# A nanobody against a DUF2147 domain: side chains at a strand-and-helix site

A site that mixes nonpolar side chains, charged groups and exposed backbone sets a binder two tasks: covering the greasy surface and supplying partners for the polar groups it buries. Here a nanobody faces such a site on a DUF2147 domain-containing protein from Paracoccaceae. All structures, and all gains, losses and ties in binding, are computed rather than measured.

Target: MVFRPYLFAAVLISASVAALSAQADPIQGTWQVEPDHKGQVGQVVIRRCGESFCGRVVKVHDSTGKSVVTRSMGRDLFWGLKAKGNGRYEGGRVWVPLYDREYDAKAQLRGDRLRVLGCIGPLCDGQTWFRSR

Starting nanobody: QVQLVESGGGLVQAGGSLRLSCAASGSIFGIPRMGWYRQAPGKQRELVAAITDGGSTNYADSVKGRFTLSRDNAKNTVYLQMNSLKPEDTAVYYCNVQGWGQYWGQGTQVTVSS

Co-folded model of the target and the binder:
């Protein structure tokens, strides 16, 4: 009875694993937006949109946890953000519902915190979002 | 980024008065809401007073009639006049501003001795 060594069968599977090892960017996922002055909290899903990232409001709830419908529901808050390394994302646009205006967008990821900025030229301001789940 | 500078805290006897101020700088979108929160030892942070850029105010029940919040929109500065102070008003007082982002001051201690 002759045993055949299969020492290299795992090598062929490694090519498939290498294709799957293209890792999701850490900005992707569900993020909780800062409460507004009414205590309403949004949830934004960030996903890859072509060669960039976009963020869409998927849920809003009030201070008691009840779901509410706002004009931002189901709408992209930002789009066109591109990774620049070291947790930096630039080159996009953000719609700020409070002012009903678009600005140049930037973001800085640090662990479970995401600083999302709207900019007018070199001057920027925005929110800090917290990773959900 | 918005920066907040608080002043006016300190030690005062019961029945006395203090005036807190908070100046906001670095806002590029405007600041629709400014106000004060406080946190006493062992307690949760609570709203004291808030004012909109249109001048509408909201006060905690425990301070209504004793505290007056006002705002200078040109300076992005709020003032909290605290009269008839009580020992239970002893806390760290935090300036808060709300626009697209939310920002907090470093806190200023108010101590009311009996």
């Amino acid at each position: 009875m002759v045993f055949r060594p299969y020492l290299f069968a795992a090598v062929l599977i490694s090519a498939s694993v290498a294709a799957l090892s293209a890792q999701a960017d850490p900005i992707q996922g569900t993020w909780q937006v800062e409460p507004d002055h009414k205590g309403q909290v949004g949830q934004v899903v960030i996903r890859r949109c072509g060669e960039s990232f976009c963020g869409r409001v998927v849920k809003v709830h009030d201070s008691t946890g009840k779901s509410v419908v706002t004009r931002s529901m189901g709408r992209d808050l930002f789009w066109g953000l591109k990774a620049k390394g070291n947790g930096r994302y630039e080159g996009g646009r953000v719609w700020v519902p409070l002012y009903d205006r678009e600005y140049d967008a930037k973001a800085q990821l640090r662990g479970d915190r995401l600083r999302v900025l709207g900019c007018i030229g070199p001057l920027c301001d925005g929110q800090t979002w917290f990773r959900s789940r | 980024q918005v920066q907040l500078v608080e002043s006016g805290g300190g030690l005062v006897q019961a029945g006395g008065s203090l005036r807190l101020s908070c100046a906001a700088s670095g806002s590029i979108f405007g600041i629709p809401r400014m106000g004060w929160y406080r946190q006493a030892p062992g307690k949760q942070r609570e709203l004291v007073a808030a004012i909109t850029d249109g001048g509408s105010t909201n006060y905690a029940d425990s301070v209504k009639g004793r505290f007056t919040l006002s705002r200078d929109n040109a300076k992005n500065t709020v003032y909290l006049q605290m009269n008839s102070l009580k020992p239970e008003d002893t806390a760290v007082y935090y300036c808060n501003v709300q626009g697209w982002g939310q920002y907090w001051g470093q806190g200023t201690q108010v101590t009311v001795s009996s």

Numbering is sequential along each chain, not by an antibody scheme. The nanobody engages the target through its CDR1 and CDR3 loops. Each variant is built on, and compared with, the current lead, initially the starting design.

## CDR3 beside the target helix

Arginine in place of Gly99 is predicted to impair binding. The glycine only grazes target Leu98 and Tyr99, and the variant has no reliable pose, suggesting little room for a long, charged side chain.

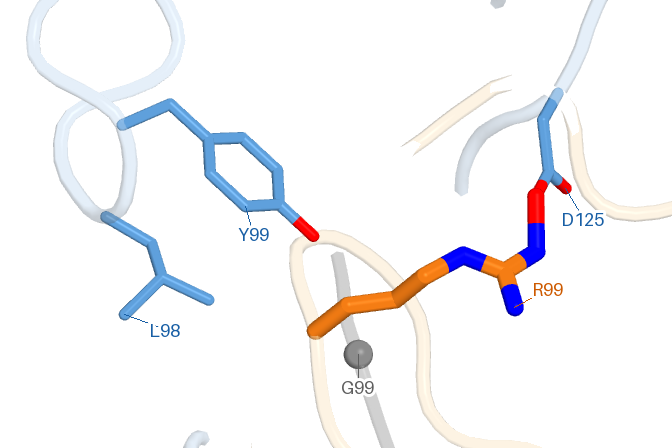
Arginine at binder position 99 near target Leu98, Tyr99 and Asp125, with the old residue gray, the new orange and the target blue. Only one of the repeated predictions is pictured each time, with dashes for its possible hydrogen bonds; the text counts only contacts that most of the models share.

Serine in place of Gly99 is predicted to improve binding. Its small, polar side chain plausibly fits the gap, and it hydrogen-bonds to target Tyr99, although binder Trp100 loses contact with target Gly118. This variant becomes the current lead.

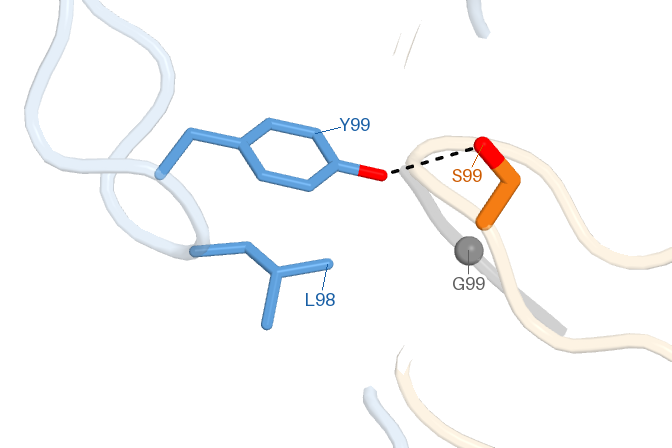
Serine at binder position 99, with target Leu98 and Tyr99.

## Both loops along the target strands

With methionine in place of Ile28, predicted binding is impaired. Methionine keeps isoleucine's packing on target Leu123, Cys124 and Asp125 and also reaches Cys119 and Ile120, so the contacts do not explain the decline.

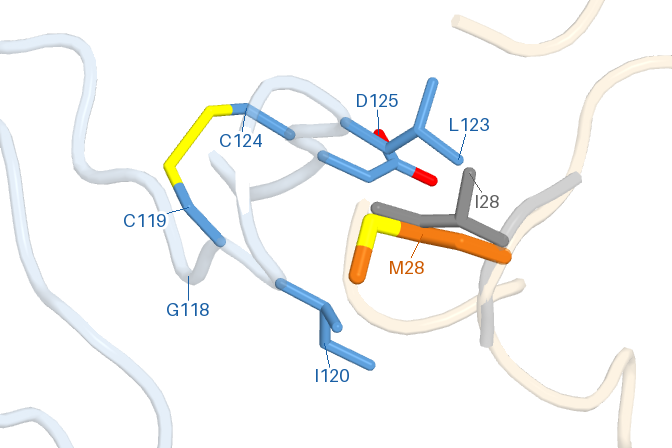
Methionine at binder position 28, with target Ile120 and Leu123 to Asp125.

Valine in place of Gly101 is also predicted to impair binding. It packs on target Gly126 and Gln127, which glycine only brushes. However, binder Gln102 trades its hydrogen bond to target Glu34 for bonds to Pro35 and Asp36, and binder Gln98 leaves target His37. The branched side chain may distort CDR3.

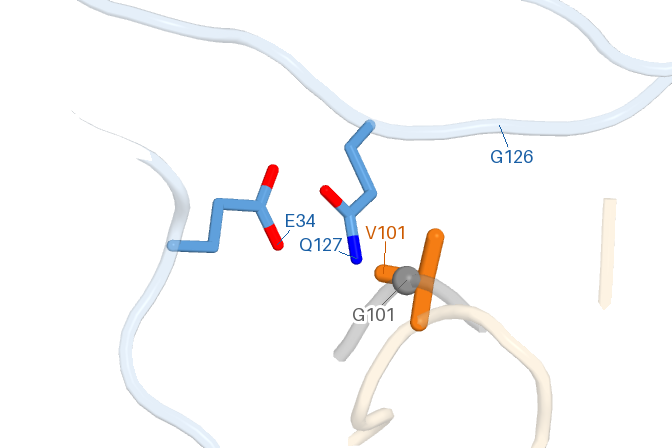
Valine at binder position 101, with target Glu34, Gly126 and Gln127.

Threonine in place of Phe29, with serine in place of Gly101, is predicted to impair binding severely. No dependable pose emerges. The lost phenyl ring packs on target Tyr99, Tyr103, Gly118 and Asp125 in the current lead, but either mutation could be responsible.

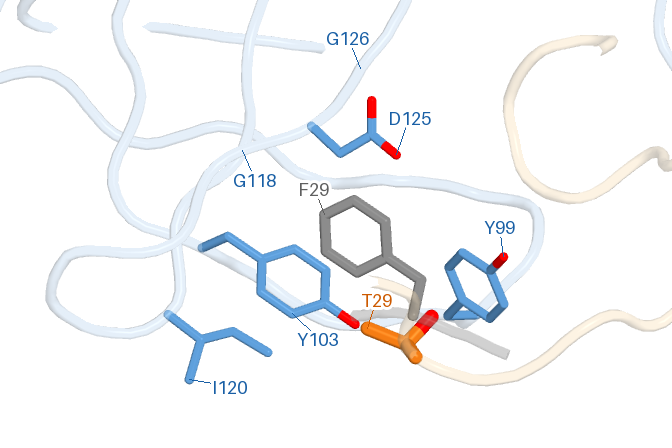
Threonine at binder position 29, overlaid on the lead's pose near target Tyr99 and Tyr103.

Arginine in place of Phe29 and asparagine in place of Gly101 likewise greatly impair predicted binding. The pose is uncertain. A charge on that largely nonpolar patch and crowding at position 101 are both possible causes.

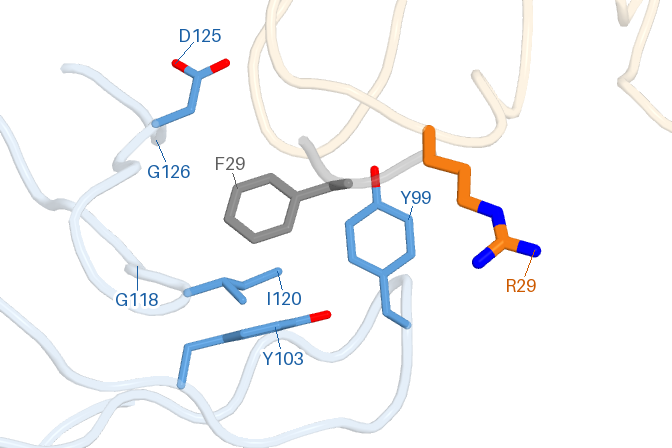
Arginine at binder position 29, overlaid on the lead's pose near target Tyr99 and Tyr103.

Proline in place of Gly30 is predicted to improve binding. It keeps the backbone hydrogen bond to target Tyr99 and adds packing on that residue, as does binder Trp100. Proline's ring may also stiffen CDR1 in a useful shape. The current lead now carries Pro30 and Ser99.

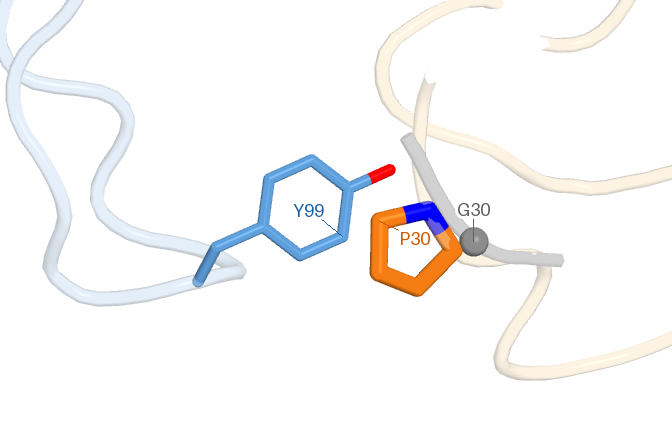
Proline at binder position 30, with target Tyr99.

## CDR3 and target Asp125

Phenylalanine in place of binder Tyr103 is predicted to impair binding sharply. Without the hydroxyl, the hydrogen bond to target Asp125 disappears and the ring hardly reaches it. Binder Phe29 also loses target Ile120, and Trp100 trades target Tyr99 for Gly118. The hydroxyl appears to help anchor the interface.

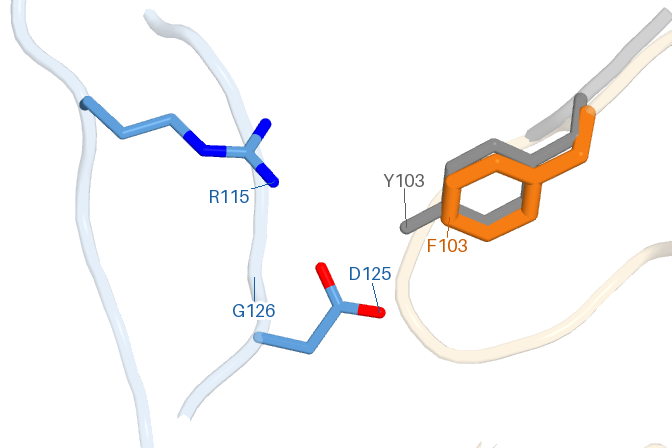
Phenylalanine at binder position 103, with target Arg115, Asp125 and Gly126.

Asparagine in place of binder Tyr103 impairs predicted binding too. Though polar, it is probably too short to reach Asp125, and it makes no lasting target contact. The pose shifts: binder Pro30 leaves target Tyr99, while binder Asp53 gains a salt bridge with target Arg101.

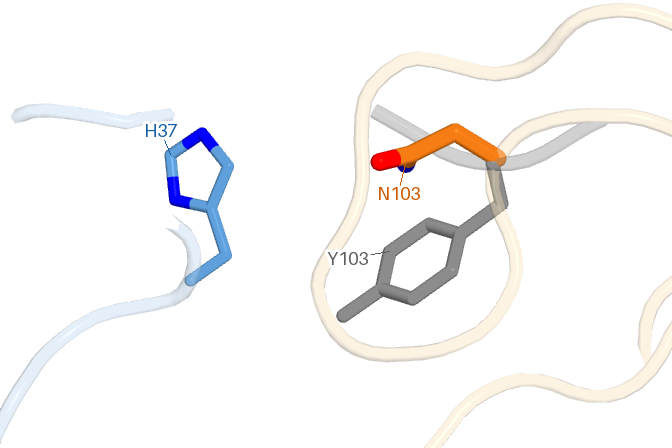
Asparagine at binder position 103, with the earlier binder overlaid on the new pose and target His37 shown.

## The helix face and neighboring strands

Leucine in place of Phe29, with phenylalanine in place of Ser99, is predicted to impair binding severely. The pair removes an aromatic contact and the serine that hydrogen-bonds to target Tyr99, and no reliable pose remains. Crowding at binder position 99 would fit the arginine result, but is not isolated here.

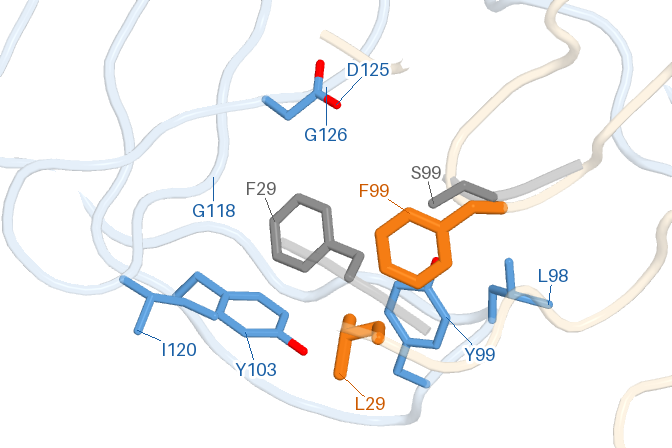
Leucine and phenylalanine at binder positions 29 and 99, overlaid on the lead's pose near target Leu98, Tyr99 and Tyr103.

With phenylalanine in place of Trp100 and asparagine in place of Gly101, predicted binding is greatly impaired. The smaller ring keeps the backbone hydrogen bonds and gains target Gly118, but no longer packs on Val94, Tyr99, Val116 or Leu117. Asparagine bonds to the target Gly126 backbone. Reduced nonpolar coverage is a plausible cause, though either mutation may contribute.

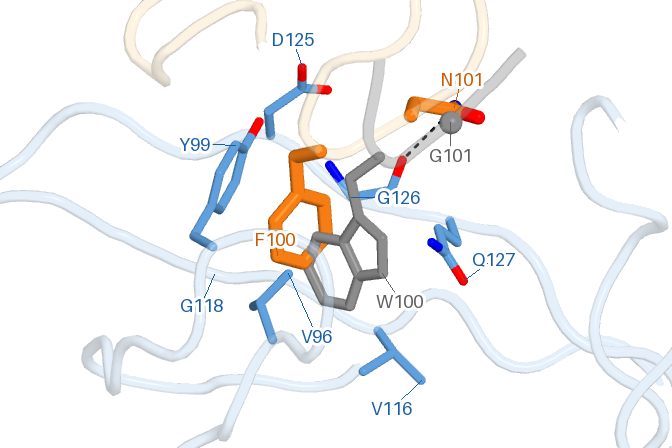
Phenylalanine and asparagine at binder positions 100 and 101, with target Val96, Val116, Gly126 and Gln127.

## The target loop around His37

Arginine in place of Gln98 is predicted to impair binding. It exchanges packing on target His37 for a hydrogen bond to the Pro35 backbone. Binder Ser99 and Tyr103 gain hydrogen bonds, but Ile28, Phe29 and Arg33 lose packing, which may outweigh them.

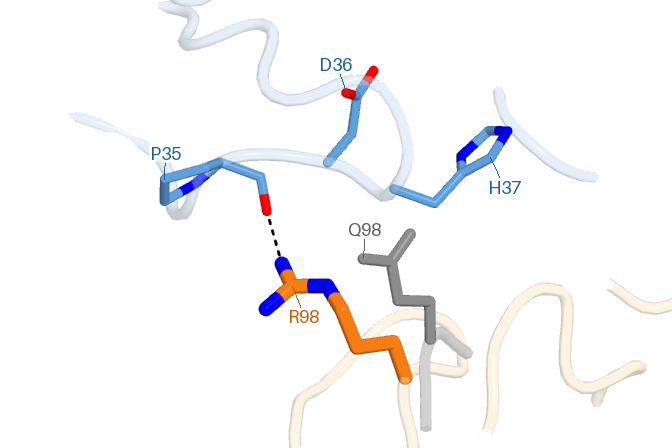
Arginine at binder position 98, with target Pro35, Asp36 and His37.

## CDR1 and the strand around Leu123

Threonine in place of Ile28 is predicted to impair binding severely, leaving no trustworthy pose. Threonine is branched like isoleucine but smaller and polar, which probably suits the surface at target Leu123 and Cys124 poorly.

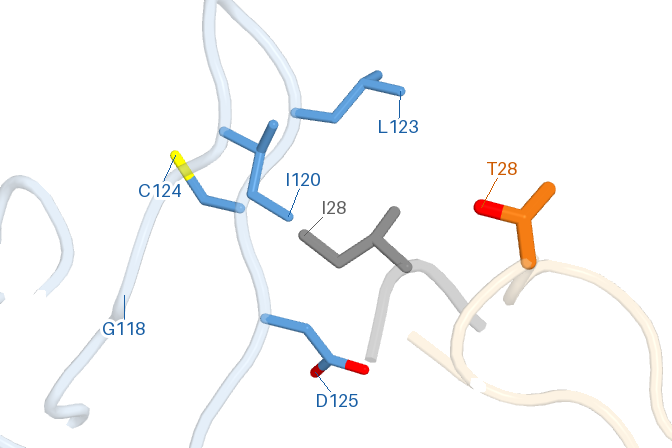
Threonine at binder position 28, overlaid on the lead's pose near target Leu123 to Asp125.

Leucine in place of Ile28, with valine in place of Gly101, greatly impairs predicted binding. The pose is again unresolved. Valine alone is already unfavorable in an earlier lead, so leucine's effect on packing at target Leu123 is unclear.

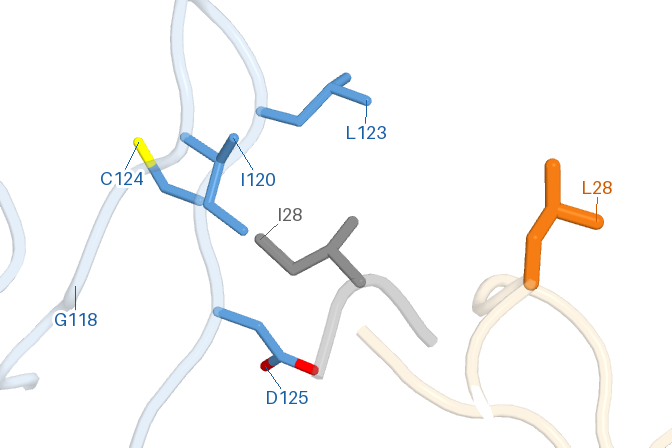
Leucine at binder position 28, overlaid on the lead's pose near target Leu123 to Asp125.

Isoleucine in place of Phe29 and phenylalanine in place of Arg33 are predicted to impair binding sharply. The variant gives up both the ring against the target tyrosines and arginine's packing on target His37. Without a credible pose, the effects cannot be separated.

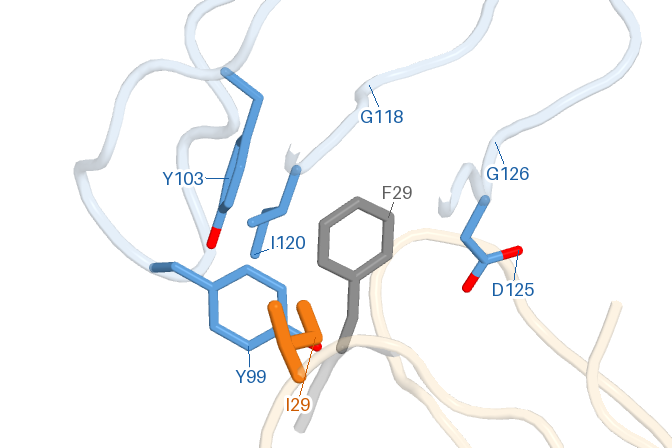
Isoleucine at binder position 29, with target Tyr99, Tyr103 and Ile120.

Proline in place of Ile28, with serine in place of Phe29, is predicted to improve binding greatly. Proline keeps target Leu123, Cys124 and Asp125 and adds Tyr103 and Ile120, both previously covered by Phe29. Serine packs on target Tyr99 and hydrogen-bonds to target Tyr103. Binder Ser99 switches its hydrogen bond from target Tyr99 to Asp125, and binder Gln1 reaches target Leu117.

Proline may take over the ring's nonpolar role, allowing a small polar neighbor, although neither mutation is tested alone. Both pass into the current lead.

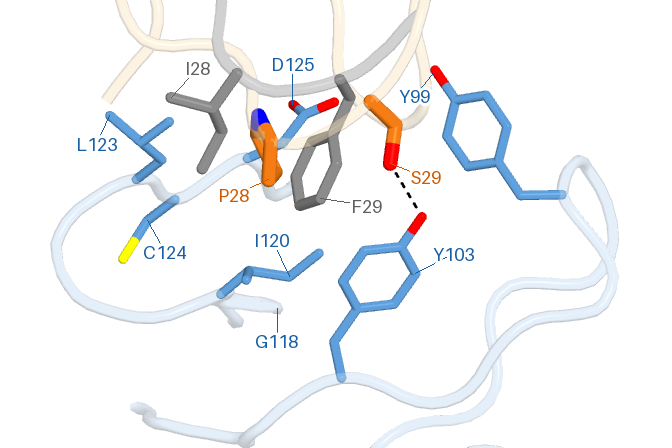
Proline and serine at binder positions 28 and 29, with target Tyr99, Tyr103, Ile120 and Leu123.

Serine in place of Gly26 is predicted to impair binding. It packs on target Leu123, which glycine only skims, so the contacts offer no explanation. The loop may need glycine's backbone freedom.

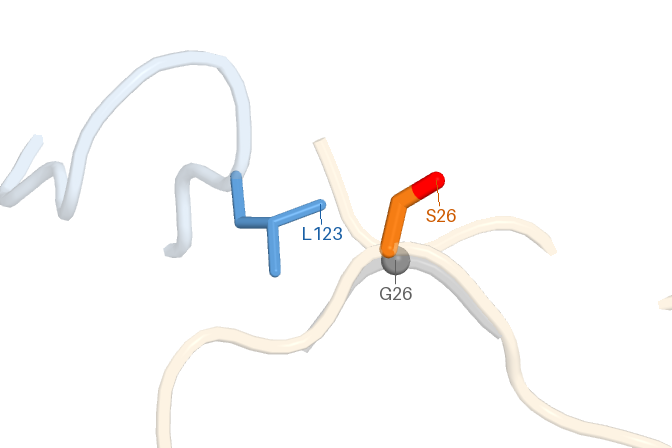
Serine at binder position 26, with target Leu123.

Isoleucine in place of Ser27, with serine in place of Trp100, severely impairs predicted binding and yields no reliable pose. Ser27 lies at the fringe, near target Leu123 and Asp125, whereas Trp100 spans several strands. Losing tryptophan is the likelier cause, though this is not isolated.

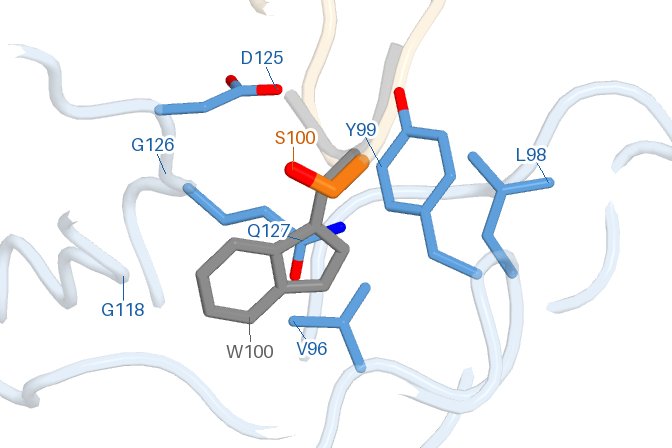
Serine at binder position 100, overlaid on the lead's pose near target Val96, Asp125 and Gln127.

## The whole interface

The best design carries Pro28, Ser29, Pro30 and Ser99. It has a confidently modelled interface and is predicted to bind far better than the starting nanobody.

Final nanobody: QVQLVESGGGLVQAGGSLRLSCAASGSPSPIPRMGWYRQAPGKQRELVAAITDGGSTNYADSVKGRFTLSRDNAKNTVYLQMNSLKPEDTAVYYCNVQSWGQYWGQGTQVTVSS

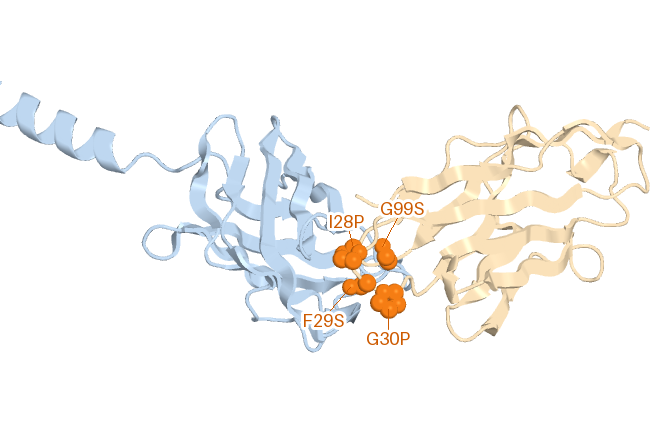
The final complex, with the target pale blue, the binder pale orange and mutated side chains as orange spheres.

The predictions favor a large aromatic at binder position 100, where tryptophan covers target Val94, Val96, Val116 and Leu117 and its backbone bonds to Asp125 and Gln127. They also favor polar partners around target Asp125: a small serine at 99, the backbone of Gly101, and tyrosine at 103, which also bonds to target Arg115.

In CDR1, they favor Pro28 paired with Ser29, providing compact nonpolar packing on target Ile120 and Leu123 and a hydrogen bond to target Tyr103, with Pro30 beside target Tyr99. They disfavor arginine at binder position 98 or 99, losing the tyrosine at 103, threonine or methionine at 28, and replacing Phe29 without the accompanying proline, although that is only tested alongside other mutations. Gly26 and Gly101 appear best retained, since added contact there does not improve predicted binding.